The target is the PAAR motif protein from Photorhabdus.

Target sequence: MSKAVILLGDTTDHGGKVITAIDDYTHKGIPIAGKGDLVECPQCKGVFPIIQGADSLKYKGKSIALEGMQTACGAKLIASQHKFTLAS

Starting binder sequence: GEDFEFDAEVMRYAFRTLFRRNRRRARRFLRWLERYELRERRRRGRFSRREARELDELVREMERALAQ

In silico complex, binder last:
């Protein structure tokens, strides 16, 4: 019932990578990604925003992205860490 | 919870970020977005008239920005 928070550089099930995140909100020094942050996707040959975010955690109005949430191209985010998680 | 609808503000934000950094990527995003309704109908079986209007307005907005 809990899902890990997504960080800058995390991957997707399309082989993509998160390329933007919230600069001043970090986990162990790595910026946390949220709804609207960009993911470069080699499978879909473009850059696409994260289109989902947690209802339970926002930073300066931006909903935090969790593992399994999708980008606009349909990719699902894969977390690189599982210490910082939120109930889903 | 995992069924979501078109969010024009998220797409606008993405376009503006790309447009500021790389017009070619912004144009590719627009071309991809133009087929968004078809992909959503395949994924979830529907795309409402409201969503279609919002998408159309957004695509026109992006076309205007790229035509400058």
């Amino acid at each position: 019932m809990s899902k890990a928070v997504i960080l800058l550089g995390d991957t997707t099930d399309h082989g993509g990578k998160v390329i933007t995140a919230i600069d001043d909100y970090t986990h162990k020094g790595i910026p946390i990604a949220g709804k609207g942050d960009l993911v470069e996707c080699p499978q879909c040959k473009g850059v696409f925003p994260i289109i989902q975010g947690a209802d339970s955690l926002k930073y300066k109005g931006k909903s935090i992205a969790l593992e399994g949430m999708q980008t606009a191209c349909g990719a699902k985010l894969i977390a690189s860490q599982h210490k910082f998680t939120l109930a889903s | 919870g995992e069924d979501f609808e078109f969010d024009a503000e998220v797409m606008r934000y993405a376009f503006r970020t790309l447009f500021r950094r790389n017009r070619r990527r912004a144009r590719r995003f627009l071309r991809w977005l133009e087929r968004y309704e078809l992909r959503e109908r395949r994924r979830r079986g529907r795309f409402s008239r409201r969503e279609a209007r919002e998408l159309d307005e957004l695509v026109r907005e992006m076309e205007r920005a790229l035509a400058q």

Nothing here comes from an assay: all structures and effects on binding are a model's predictions.

## Design 1

Problem: Make a call on the binder edits L18->Y in helix 1 and R25->M in helix 2: keep, cut, or indifferent?

Solution: Cut; predicted binding worsens sharply. In the starting binder, which remains the working design, L18 rests against target L38 and V47, while R25 touches V47 and forms a salt bridge with target E40. The variant cannot be placed reliably, and neither edit can be blamed alone.

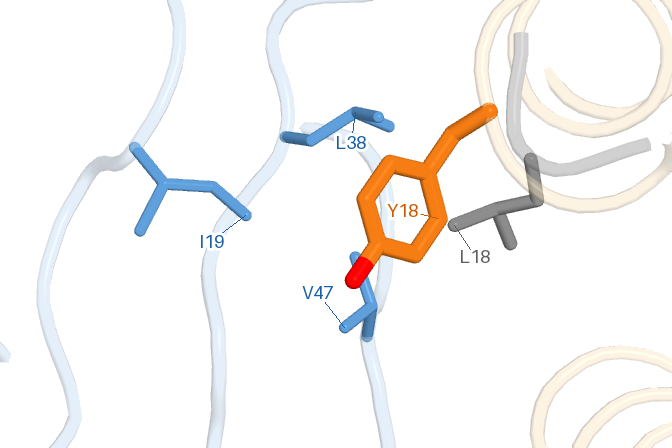
L18->Y beside target I19, L38 and V47, with the old side chain gray, the new one orange and target residues blue. Here and below, any dashes link polar atoms that lie close in one sampled model; some don't hold up in repeat predictions, and the text doesn't count them.

## Design 2

Problem: How does D7->E, in the loop before the binder's helix 1, change affinity?

Solution: It is predicted to lower it greatly. D7 forms a salt bridge with target K35. Glutamate keeps the charge and adds just one carbon, yet the model finds no convincing binding arrangement. The contacts do not explain so large a loss.

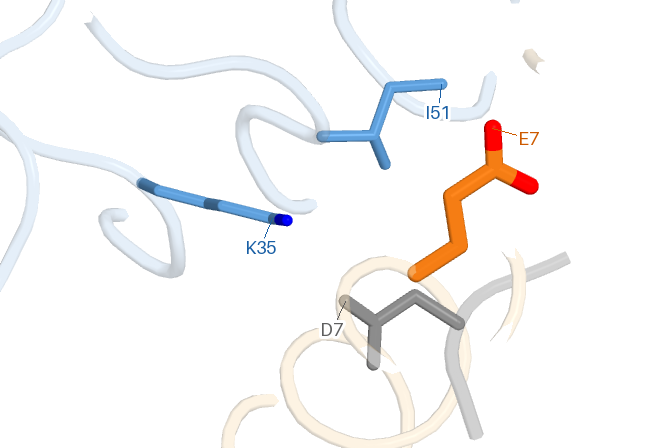
D7->E, overlaid on the earlier pose, near target K35 and I51.

## Design 3

Problem: Suppose the binder takes A14->S in helix 1. Is that an upgrade for binding?

Solution: No, a predicted downgrade. A14 sits against target P49. Serine keeps that contact and adds a hydrogen bond to the backbone of target G36. Burying a hydroxyl means stripping away its water, a cost the new bond may not repay.

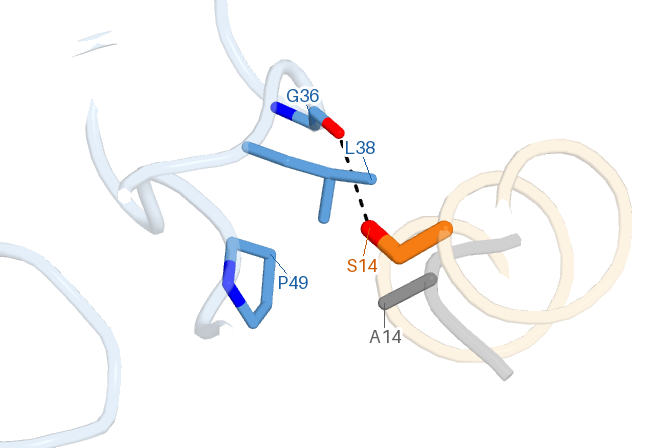
A14->S among target G36, L38 and P49.

## Design 4

Problem: Keep, cut, or indifferent: R25->W with E40->Q, both in the binder's helix 2?

Solution: Cut; modelled binding worsens. Tryptophan lies against target I19, E40 and V47 but gives up arginine's salt bridge, and binder F4 loses touch with target Q52 and Q70. The binder's own position 40 has no lasting target contact in either form. The two edits' effects cannot be separated.

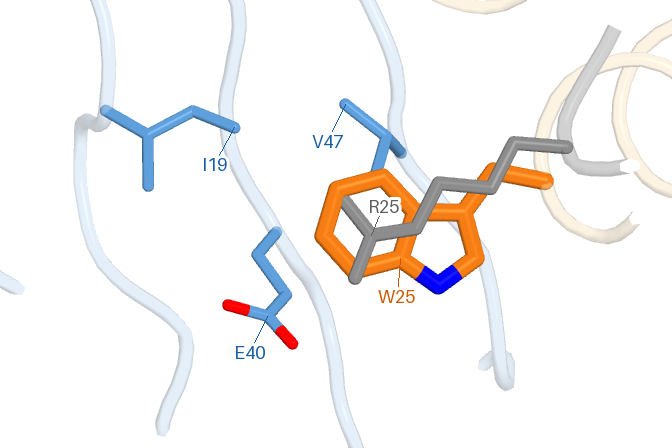
R25->W beside target I19, E40 and V47.

## Design 5

Problem: How do F4->Q in the binder's opening loop and R25->Q in helix 2 change affinity?

Solution: They are predicted to raise it, and both enter the working design. Q4 gives up the ring's contacts with target I51, Q52 and Q70. Q25 stays against target V47 but has no salt bridge to target E40. Lost contacts do not readily explain a gain, and this comparison credits only the pair.

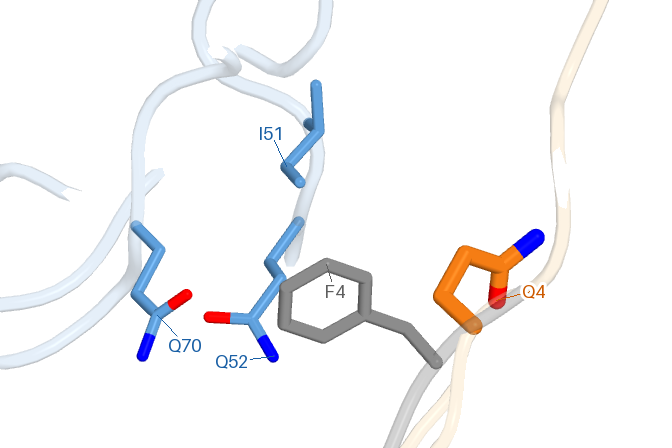
F4->Q near target I51, Q52 and Q70.

## Design 6

Problem: Would swapping in D7->H in the binder's loop and R28->K in helix 2 be an upgrade?

Solution: No, a large downgrade in predicted binding. H7 loses the salt bridge to target K35 and only grazes target I51, which binder V10 now contacts. R28 brushes target K45 and G46 in the working design, and K28 brushes just K45. The lost charge pair is the likelier cause, though it is not isolated.

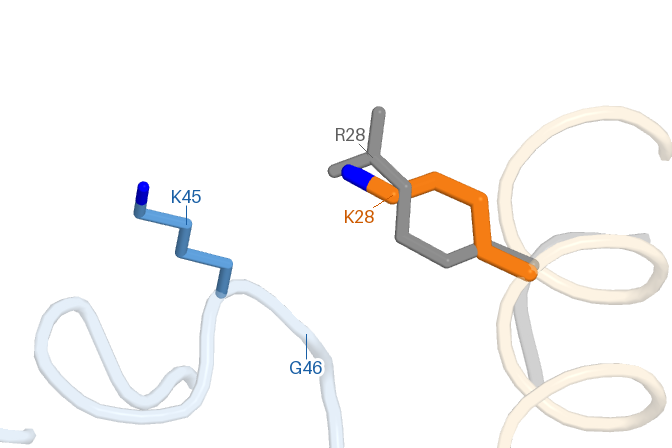
R28->K beside target K45 and G46.

## Design 7

Problem: What is your call on F47->M, in the loop after the binder's helix 2?

Solution: Cut; computed binding weakens. Neither side chain holds a contact with the target, although binder Q4 gains one with target Q52. The contacts leave the loss unexplained; an effect on the binder's own fold is one possibility.

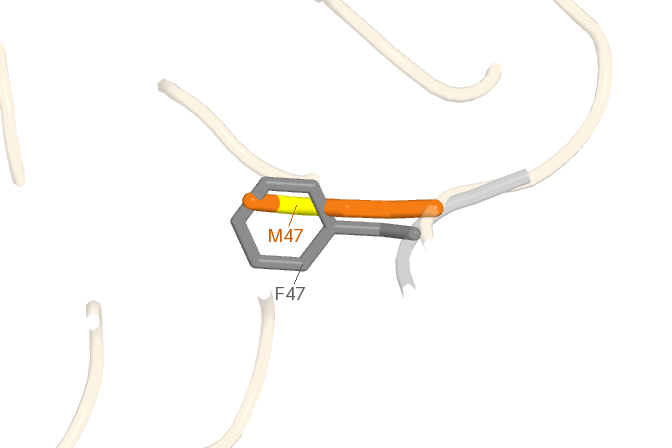
F47->M, with no target residue close enough to draw.

## Design 8

Problem: What does L18->M, in the binder's helix 1, do to affinity?

Solution: It is expected to raise it, and M18 joins Q4 and Q25 in the working design. Both leucine and methionine meet target L38 and V47. With the partners unchanged, the gain may come from fit: methionine is unbranched and flexible, and could settle more closely onto this hydrophobic patch.

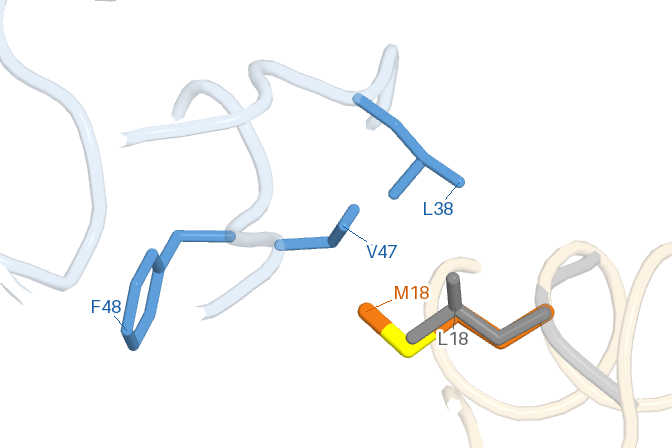
L18->M beside target L38, V47 and F48.

## Design 9

Problem: Suppose the loop edit D7->E is made in this working design. Is it an upgrade?

Solution: No, more of a wash for predicted binding, so D7 stays. E7 preserves the salt bridge to target K35, while binder Q4 picks up target I51 and binder V10 loses target P49. The same edit is very costly in Design 2, so its effect appears to depend on the rest of the binder.

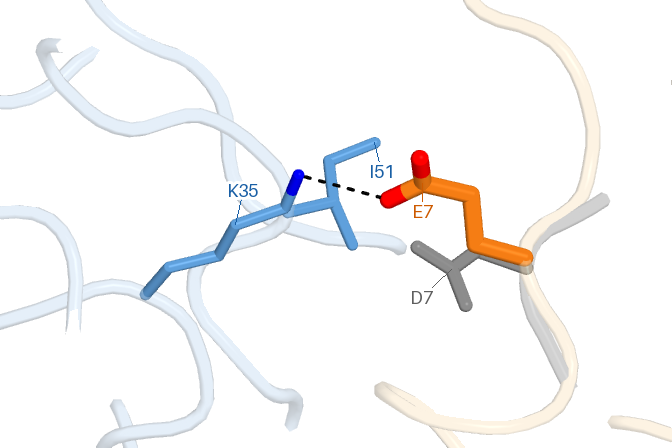
D7->E near target K35 and I51.

## Design 10

Problem: Make a call on Q25->R in the binder's helix 2: keep, cut, or indifferent?

Solution: Cut; predicted binding worsens. Arginine keeps the contact with target V47 and restores the salt bridge to target E40. Elsewhere, binder W32 gains target C73 and binder R21 loses target T20. This single edit shows that glutamine is favored here, perhaps because the bridge does not repay the cost of desolvating and immobilizing arginine.

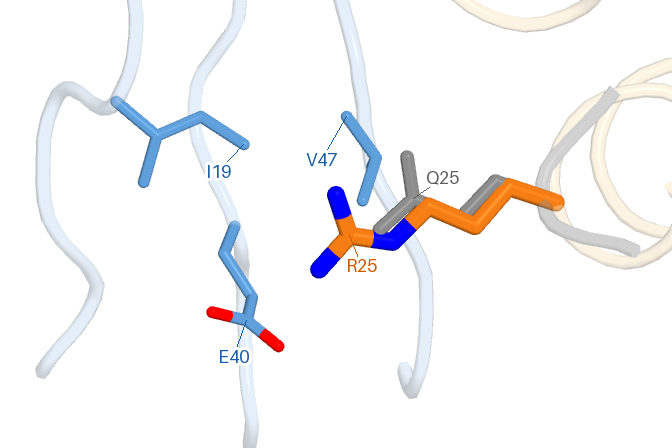
Q25->R beside target I19, E40 and V47.

## Design 11

Problem: How does M18->A, in the binder's helix 1, change affinity?

Solution: Modelled affinity falls steeply. Methionine covers target L38 and V47, whereas alanine's lone methyl group hardly reaches them. The patch seems to need a hydrophobic side chain long enough to span the gap.

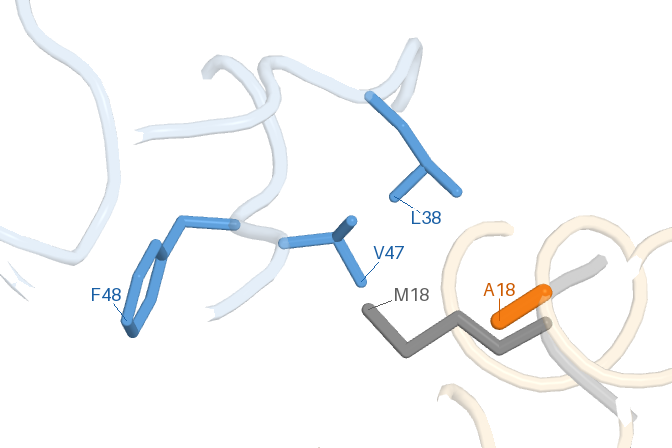
M18->A near target L38, V47 and F48.

## Design 12

Problem: Suppose the binder's helix 1 takes A14->L and R21->K. Is that an upgrade?

Solution: No, a severe predicted downgrade. In the working design, A14 meets target P49 and R21 meets target T20; the variant has no dependable bound structure. Leucine may be too bulky where the helix runs close to the target, although the lysine could also contribute.

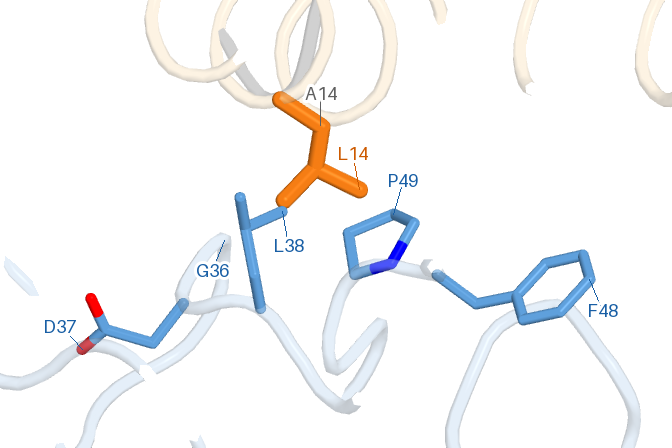
A14->L, overlaid on the earlier pose, among target G36, D37, L38, F48 and P49.

## Design 13

Problem: Keep, cut, or indifferent: Q4->F in the binder's loop with M11->F in helix 1?

Solution: Indifferent; computed binding is about flat, and neither edit is carried forward. Q4 only skims target I51 and Q52, while F4 leans on target Q52 and Q70. F11 firms up methionine's faint contacts with target P49, I51 and A72. The added packing may be worth little, or the edits may offset each other.

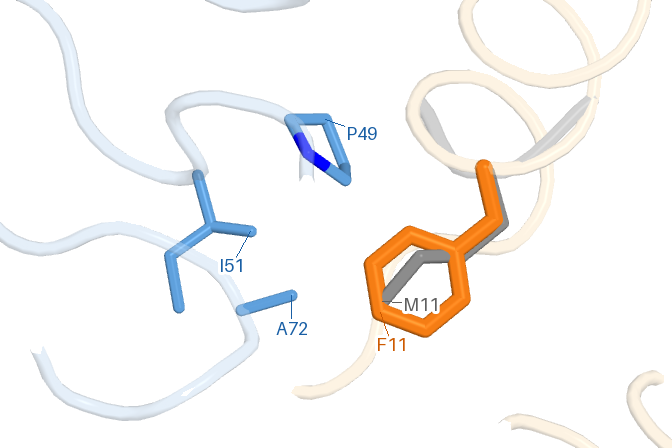
M11->F beside target P49, I51 and A72.

## Design 14

Problem: How do V10->D and T17->M, both in the binder's helix 1, change affinity?

Solution: They are predicted to lower it drastically. V10 normally lies against target K35 and P49, and T17 against target L38, but the variant's placement is uncertain. Putting a charge where valine makes nonpolar contacts is a plausible cause, as is crowding by methionine.

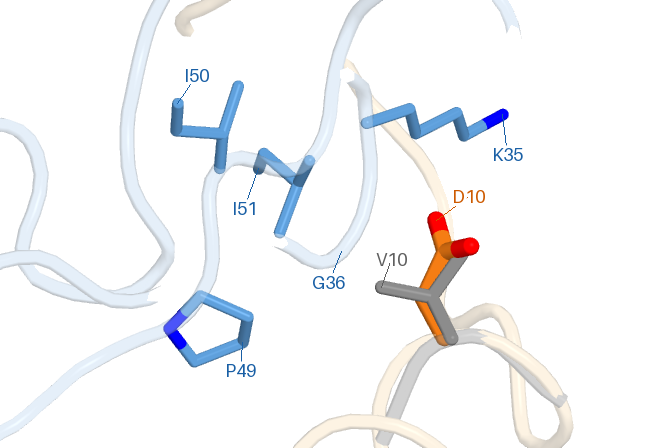
V10->D, overlaid on the earlier pose, near target K35, G36, P49, I50 and I51.

## Design 15

Problem: Would T17->I with M18->F, neighbors in the binder's helix 1, be an upgrade?

Solution: No, a major downgrade in expected binding. T17 and M18 share target L38, and M18 also reaches target V47. The model cannot settle on how the variant binds. A rigid ring at 18 may fit poorly, as tyrosine may in Design 1, but each comes with a second edit.

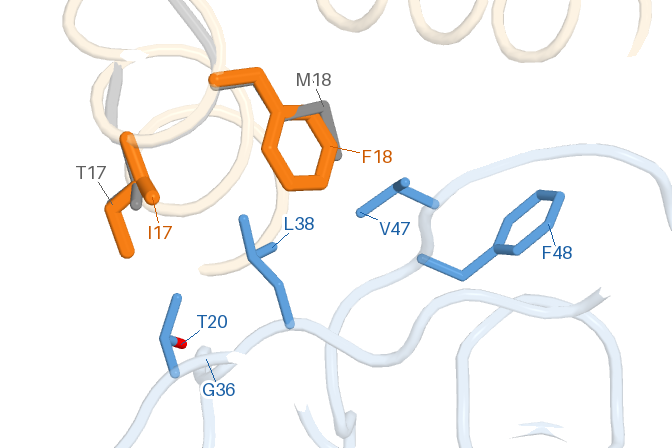
M18->F and T17->I, overlaid on the earlier pose, near target T20, G36, L38, V47 and F48.

## Design 16

Problem: What is your call on M18->L in the binder's helix 1 with L38->R in its helix 2?

Solution: Cut; modelled binding worsens. L18 still meets target L38 and V47, and the binder's own position 38 has no stable target contact before or after. Binder Y13 loses its hydrogen bond to target K62, and binder R21 loses target T20. The result agrees with Design 8's preference for methionine, though R38 may play a part.

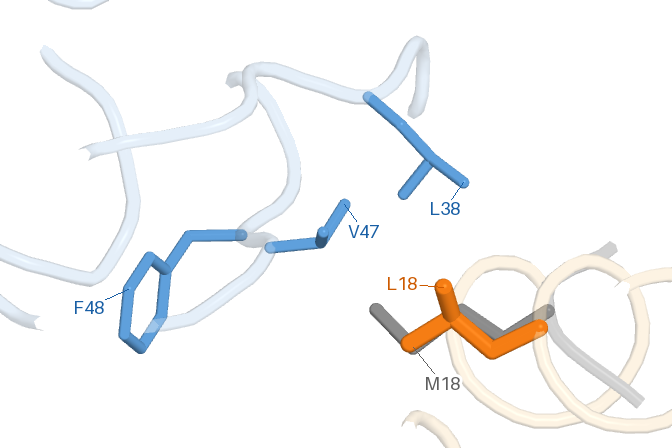
M18->L beside target L38, V47 and F48.

## Design 17

Problem: What do Q4->F in the binder's loop and T17->H in helix 1 do to affinity?

Solution: Predicted affinity drops sharply. F4 turns light contact into packing against target I51, Q52 and Q70, and H17, like threonine, touches target L38. However, binder M18, Y13 and R21 lose target L38, K62 and T20, respectively. Since F4 is tolerated alongside F11 in Design 13, suspicion falls on histidine, which may unseat helix 1.

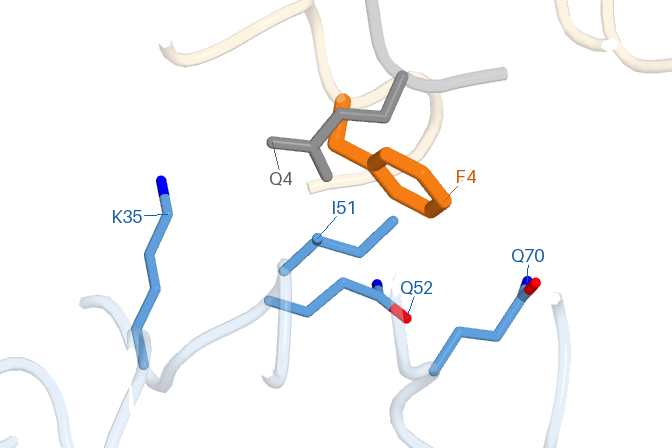
Q4->F near target K35, I51, Q52 and Q70.

## Design 18

Problem: Suppose A14->M is swapped into the binder's helix 1. Is that an upgrade?

Solution: No, a large predicted downgrade. Alanine fits against target P49, while methionine yields no trustworthy model of the complex. With no other edit involved, the simplest inference is that this spot lacks room for a long side chain.

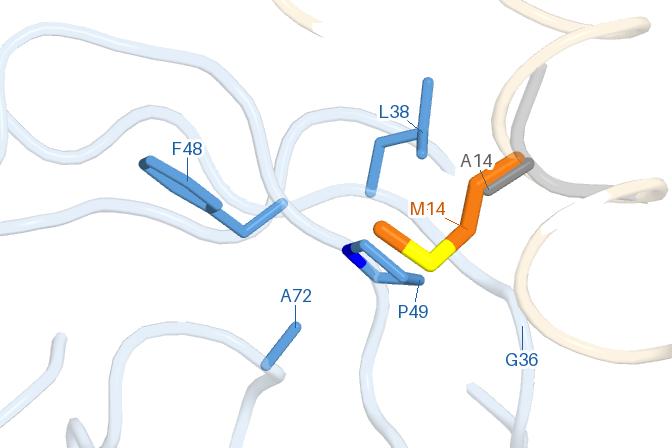
A14->M, overlaid on the earlier pose, among target G36, L38, F48, P49 and A72.

## What this target wants

The best binder is Design 8, which carries F4->Q, L18->M and R25->Q. It has a confidently modelled interface and is predicted to bind far better than the start.

Final sequence: GEDQEFDAEVMRYAFRTMFRRNRRQARRFLRWLERYELRERRRRGRFSRREARELDELVREMERALAQ

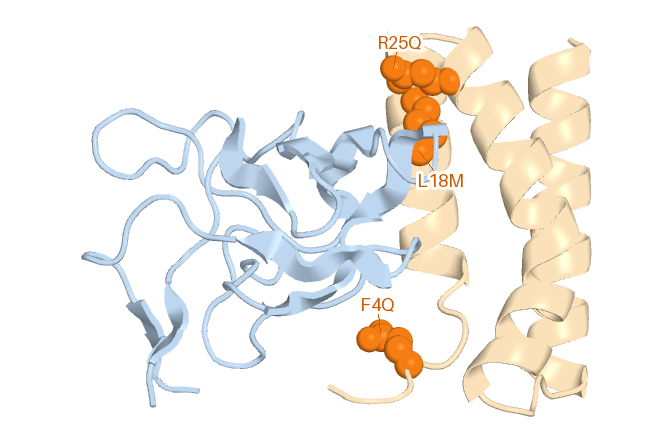
The final complex, with the target pale blue, the binder pale orange and side chains that differ from the start as orange spheres.

The predictions favor a binder whose helix 1 fits closely over the target's strand residues L38, V47 and P49. Binder position 14 does best small and nonpolar, with alanine ahead of serine and far ahead of methionine. Position 18 favors a long, flexible hydrophobic chain, with methionine ahead of leucine and far ahead of alanine. Binder V10 and T17 are worth retaining, although they are only edited alongside other positions.

Around that core, the predictions favor an acidic residue at binder position 7, facing target K35, and glutamine over arginine at 25. Binder Y13 meets target G36 and K62, F29 meets target P49, and W32 meets target F48 and A72, but these aromatics are never varied. Binder R21 touches target T20 and R28 hydrogen-bonds to the backbone of target K45; neither is edited alone.

The predictions argue against bulk at binder position 14 and a short side chain at 18. Less certainly, they disfavor rings at 18, larger residues at 17, an acid at 10 and losing the charge at 7. An extra hydrogen bond, salt bridge or aromatic contact does not by itself promise better predicted binding.